# Antibody Fv design against a Fusibacter HPr domain-containing protein

Target, an HPr domain-containing protein from Fusibacter (possibly a single domain of it): MKFTINDAYGIHARVATQIVNLVDLYSGALILVVNGKRASGSSIIGLMQLETRKGDIVSLEYLKPMKNQFEFEKLLSKIIEG

Starting Fv, numbered sequentially along each chain: VH: EVKLEESGGGLVQPGGSMKLSCAASGFNFGSEDMDWVRQSPEKGLEWVAEIYSKLRNYAIHYAESVKGRFTVSRDDSKSSVYLQMNSLRAEDTGIYYCSGKALSYWGQGTLVTVSA VL: QVVLTQSPGIMSASPGEKVTITCSASSSVYNMYWFQQKPGTSPKLWIYSTSNLVSGVPARFRGSGSGTSYSLTISRMEAEDAATYYCQQDDQLPETFGGGTKLEIK

All structures and binding outcomes here are computed predictions, not measurements.

## VH contacts around target K64 to K67

With VH A102→L included, the binder was predicted to fall far behind the starting design. The alanine, in CDR-H3, had rested against target P65, M66 and K67. With leucine, the complex could not be modelled reliably, so there were no new contacts to compare. The space beside this target loop was probably too tight for a larger, branched side chain, and the swap was dropped.

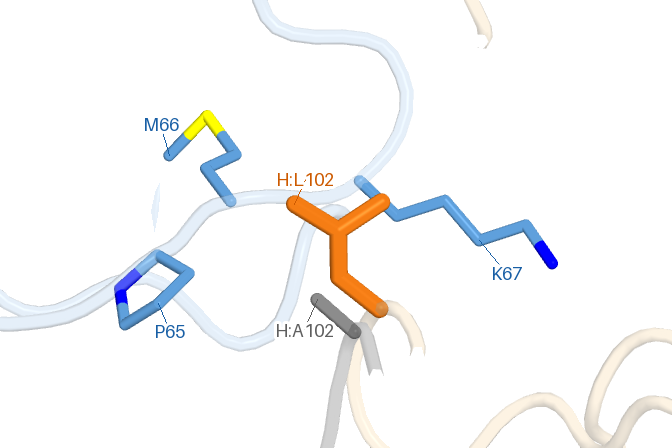
VH A102→L beside target P65, M66 and K67, with the old side chain in gray, the new one in orange and target residues in blue. Dashes in these pictures mark polar contacts in a single prediction; the description keeps to bonds found in a majority of the models.

The call for VH D33→F was that predicted binding went up. In CDR-H1, the aspartate had lain against target K67 without forming a salt bridge. Phenylalanine kept that contact and extended to target Y26 and S27, suggesting that a broad nonpolar ring suited the spot better than a small charged group. VH E32 also gained a hydrogen bond to target S27. VH R56 let go of target Y26, N68 and E71 and bonded to the backbone of target L25. This became the best design so far.

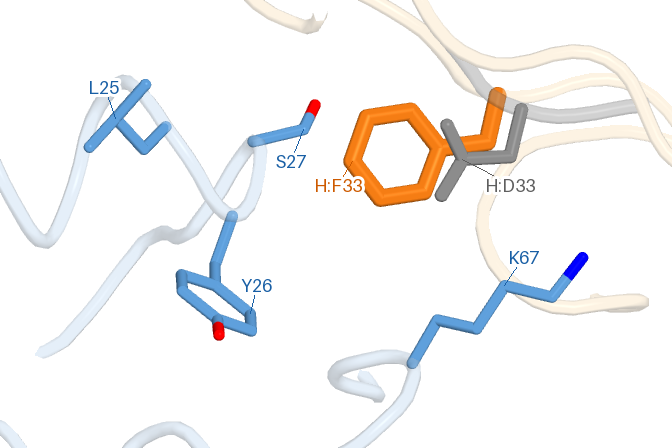
VH D33→F with target L25, Y26, S27 and K67.

The next swap was VH K101→G, and the outcome for predicted binding was an improvement. This CDR-H3 lysine had pressed against target K64, bringing like charges together. Glycine only grazed target P65, so the gain most likely came from removing the repulsion, although extra room or loop flexibility may have contributed. G101 was carried forward with F33.

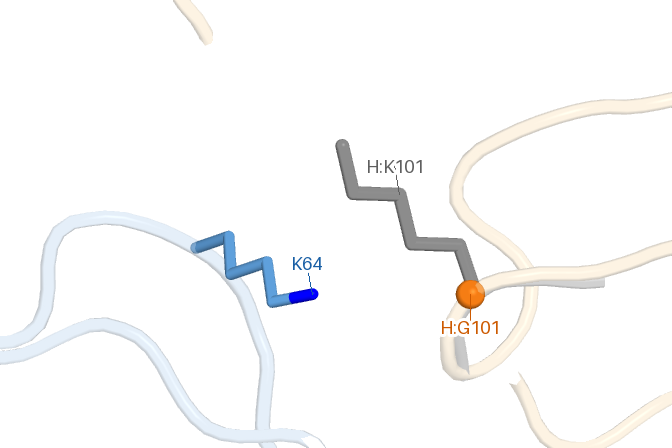
VH K101→G with target K64.

Carrying VH D35→I, the binder was expected to do far worse than the best design so far. The aspartate, at the end of CDR-H1, had formed a salt bridge with target K67. Isoleucine still touched the lysine but could not balance its charge, which probably accounted for the drop. VH A102 picked up contact with target M66, while VH F33 lost target S27 and VL N31 lost its hydrogen bond to target Q69. D35 stayed.

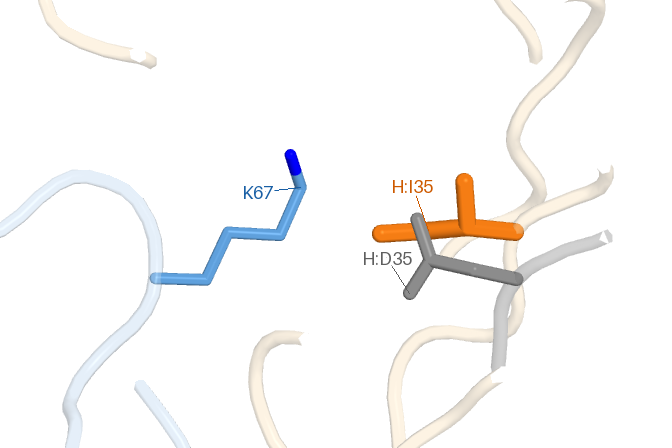
VH D35→I with target K67.

For VH S104→M, the computed call was stronger binding. The CDR-H3 serine had hardly reached target P65, whereas the longer methionine settled against it, a good match for proline's nonpolar ring. VH A102 also gained contact with target M66, and VL Y48 met target Y62 and hydrogen-bonded to the backbone of target L63. A closer fit along this stretch was the likely benefit. M104 joined F33 and G101 in the best design so far.

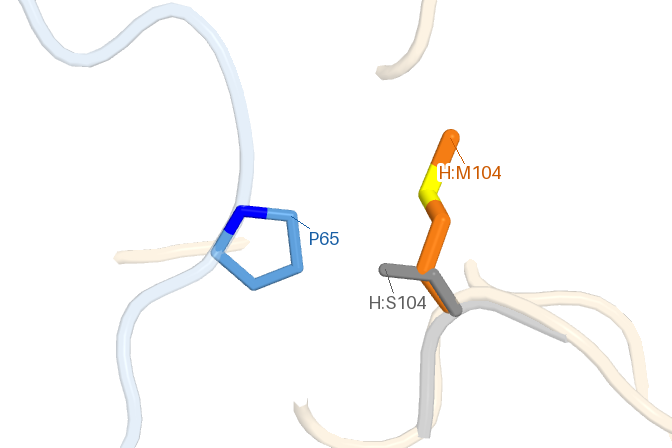
VH S104→M with target P65.

## CDR-H1 and CDR-L1

The following step made the swap VH S31→T, with essentially no change in predicted binding. Serine and threonine both hydrogen-bonded to target S27 through the backbone, which may be why an added methyl group mattered little. VL Y48 lost its contacts with target Y62 and L63 at no evident cost. The swap was not kept.

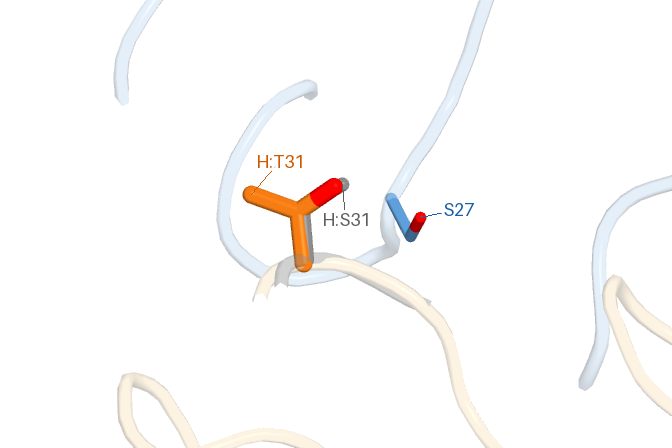
VH S31→T with target S27.

With VL Y33→D in place, the binder was predicted to track the best design so far closely. This CDR-L1 tyrosine had only brushed target P65, M66 and Q69, and aspartate made no lasting contact with the target. The ring apparently contributed little, and the new charge found no partner. The tyrosine was retained.

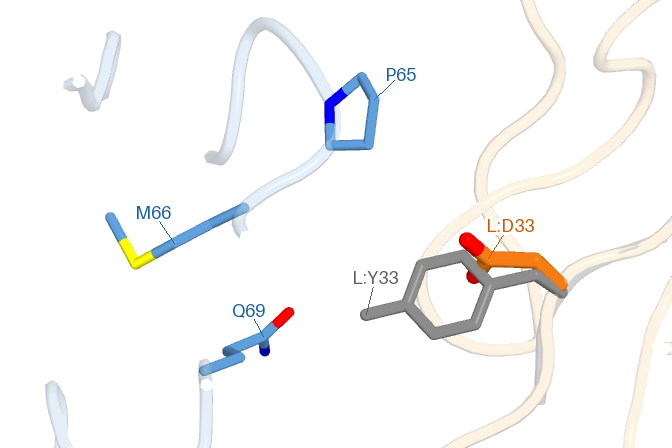
VL Y33→D with target P65, M66 and Q69.

The call on VL Y30→L was a steep fall in predicted binding. Also in CDR-L1, this tyrosine had spread across Q69, F70 and E73 on a target helix and hydrogen-bonded to E73. Leucine, with neither the flat ring nor the hydroxyl, held only F70. VH R56 regained target Y26, but VH F33 lost target S27, VL N31 lost target Q69 and VL Y48 lost target Y62. Nonpolar bulk alone seemed insufficient here, and the swap was discarded.

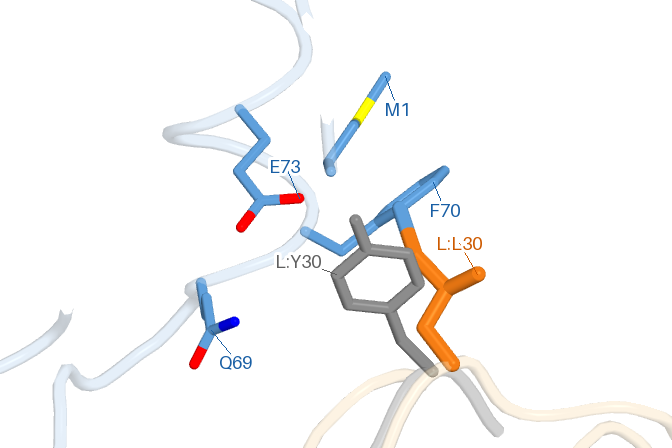
VL Y30→L with target M1, Q69, F70 and E73.

## VH contacts from target D24 to S27 and at K67

The swap VH L55→R brought a decline in predicted binding. The CDR-H2 leucine had sat against target D24 and L25. Arginine preserved that packing and added a salt bridge to target D24 and a hydrogen bond to the backbone of target N21, so the local contacts did not explain the result. Elsewhere, VH E32 lost its bond to target S27, and VL Y48 lost target Y62 and L63. The new polar contacts may not have repaid the cost of stripping water from the charges. L55 remained.

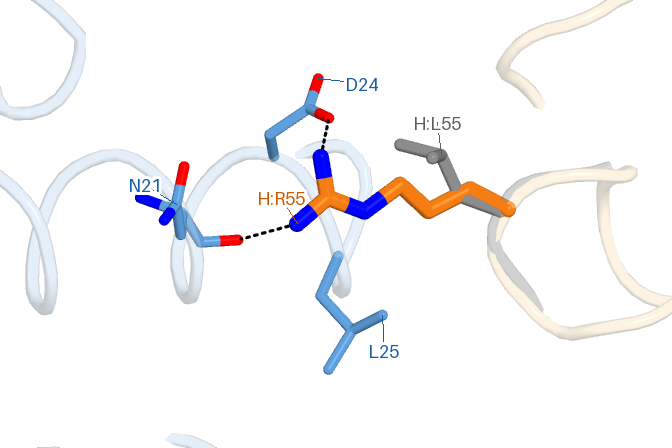
VH L55→R with target N21, D24 and L25.

When VH D35→L was included, the binder was modelled as far weaker than the best design so far. The salt bridge to target K67 disappeared, and leucine found no stable contact of its own. The contacts of VH F33 with target S27, VL N31 with target Q69 and VL Y48 with target Y62 went too. Together with the isoleucine result, this pointed to a need for the negative charge, and D35 again stayed.

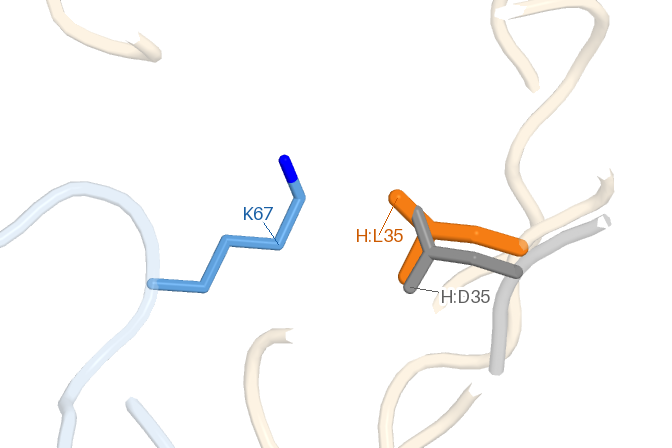
VH D35→L with target K67.

For VH F33→K, the prediction was that binding went sharply down. Phenylalanine had covered target Y26, S27 and K67, but the lysine variant gave no trustworthy model of the complex. Plausibly, the swap both removed the ring's packing and set a positive charge next to target K67. F33 was kept.

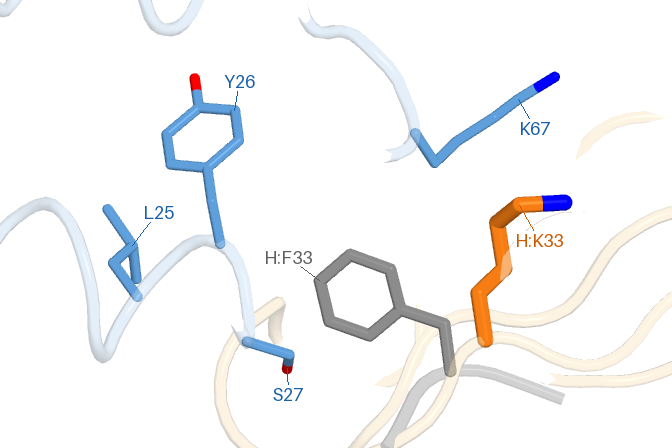
VH F33→K with target L25, Y26, S27 and K67.

Another step introduced VH A102→M, and computed binding declined. Methionine retained alanine's contacts with target P65 and K67 but not M66. VH D35 lost its salt bridge to target K67, and the hydrogen bonds from VH E32 to target S27 and from VH R56 to target L25 also broke. As with leucine, extra bulk probably kept the target loop from seating, though the flexible methionine may have been easier to accommodate. Alanine stayed.

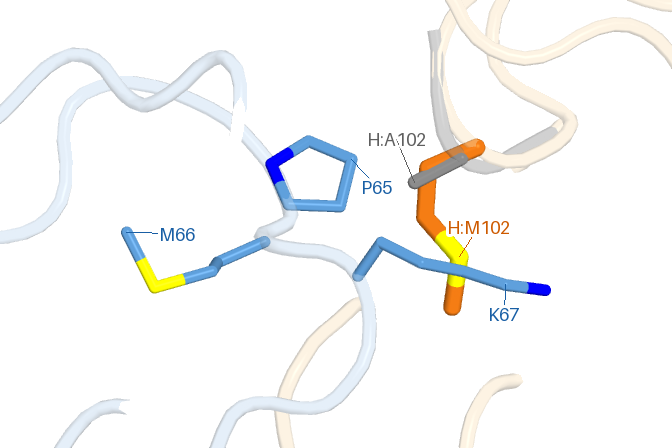
VH A102→M with target P65, M66 and K67.

With VH E50→D, the binder was expected to stay about level with the best design so far. The shorter acid at this CDR-H2 position still formed the salt bridge to target K67, and the only contact lost was between VL Y48 and target Y62. Side-chain length seemed to matter little while the charge remained within reach. E50 was left in place.

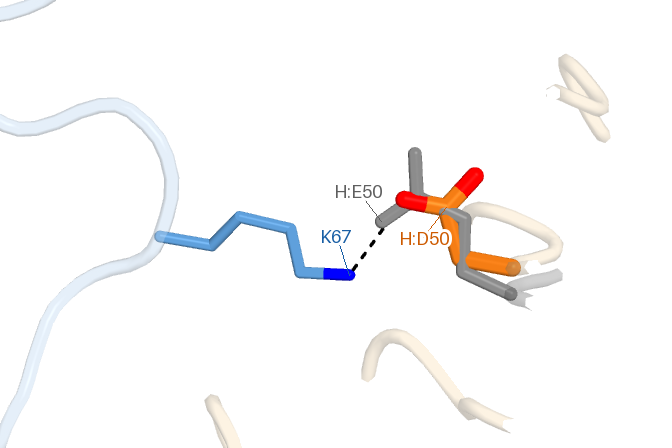
VH E50→D with target K67.

## CDR-L1 and CDR-H2

The call for VL Y30→G was lower predicted binding. Glycine gave up tyrosine's hold on target Q69 and E73 and only skimmed F70. Other residues moved in: VL Y33 and VL D90 hydrogen-bonded to the backbones of target M66 and N68, respectively, and VL D91 met target F70. That may explain why the drop was milder than with leucine, even though the same contacts were lost at VH F33, VL N31 and VL Y48. The swap was not adopted.

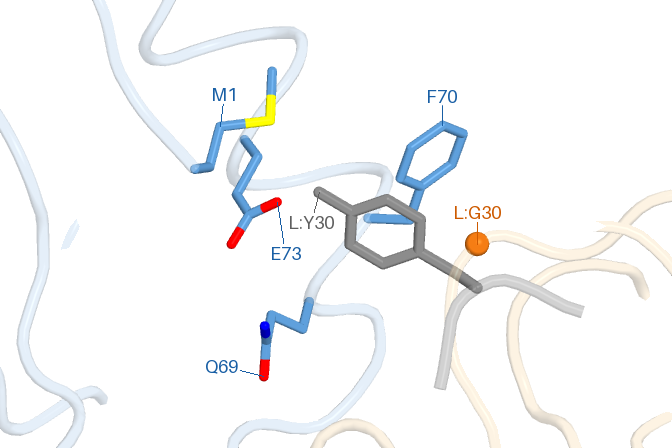
VL Y30→G with target M1, Q69, F70 and E73.

The swap VH R56→Y led to a large decline in predicted binding. The CDR-H2 arginine had lain against target L25 and hydrogen-bonded to its backbone. Tyrosine lost that bond but touched target L25 and Y26 and hydrogen-bonded to target Y26 and E71, which by itself did not explain so large a drop. The ring may have shifted the binder, since VH F33 lost target S27, VL N31 lost target Q69 and VL Y48 lost target Y62. R56 was retained.

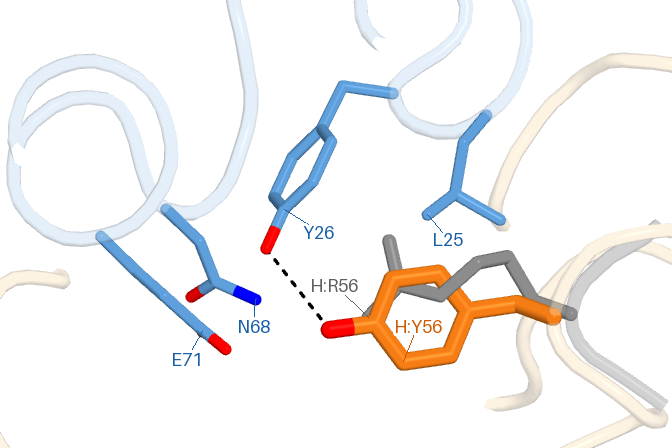
VH R56→Y with target L25, Y26, N68 and E71.

## The whole interface

The best design overall carried VH D33→F + K101→G + S104→M. It was predicted to bind far better than the start, and its interface was modelled with confidence.

Final sequence: VH: EVKLEESGGGLVQPGGSMKLSCAASGFNFGSEFMDWVRQSPEKGLEWVAEIYSKLRNYAIHYAESVKGRFTVSRDDSKSSVYLQMNSLRAEDTGIYYCSGGALMYWGQGTLVTVSA VL: QVVLTQSPGIMSASPGEKVTITCSASSSVYNMYWFQQKPGTSPKLWIYSTSNLVSGVPARFRGSGSGTSYSLTISRMEAEDAATYYCQQDDQLPETFGGGTKLEIK

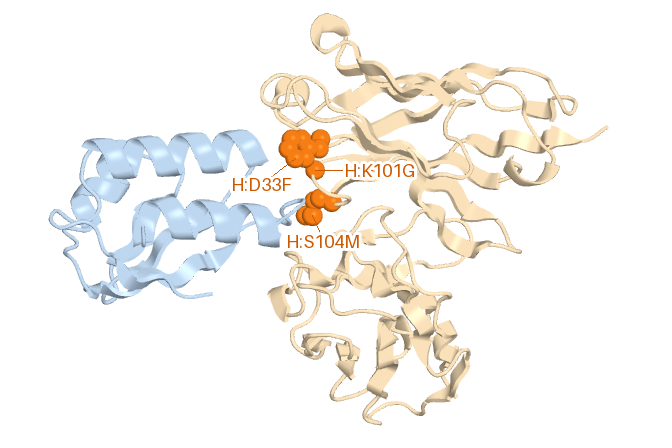
The final complex, with the target in pale blue, the binder in pale orange and side chains that differ from the start as orange spheres.

The predictions favored surrounding target K67 with acids, supplied by VH D35, VH E50 and VL E95. Nonpolar replacements at VH 35 were very costly, while either acid served at VH 50. Target K64 paired with VH E32, and lysines near K64 or K67, at VH 101 or VH 33, were disfavored.

Around target P65, the models preferred a small alanine at VH 102, glycine over lysine at VH 101 and a longer nonpolar side chain at VH 104. They favored aromatic rings at VH 33, against target Y26, S27 and K67, and at VL 30, where tyrosine both covered the target helix and bonded to its E73. Beside target L25, they preferred leucine at VH 55 and arginine at VH 56 to the alternatives tried, even though those added polar contacts. VH 31 and VL 33 tolerated the swaps tested. Overall, the predictions argued against crowding the target's P65 to K67 loop, taking an acid away from its K67, or accepting new local contacts at the expense of the wider fit.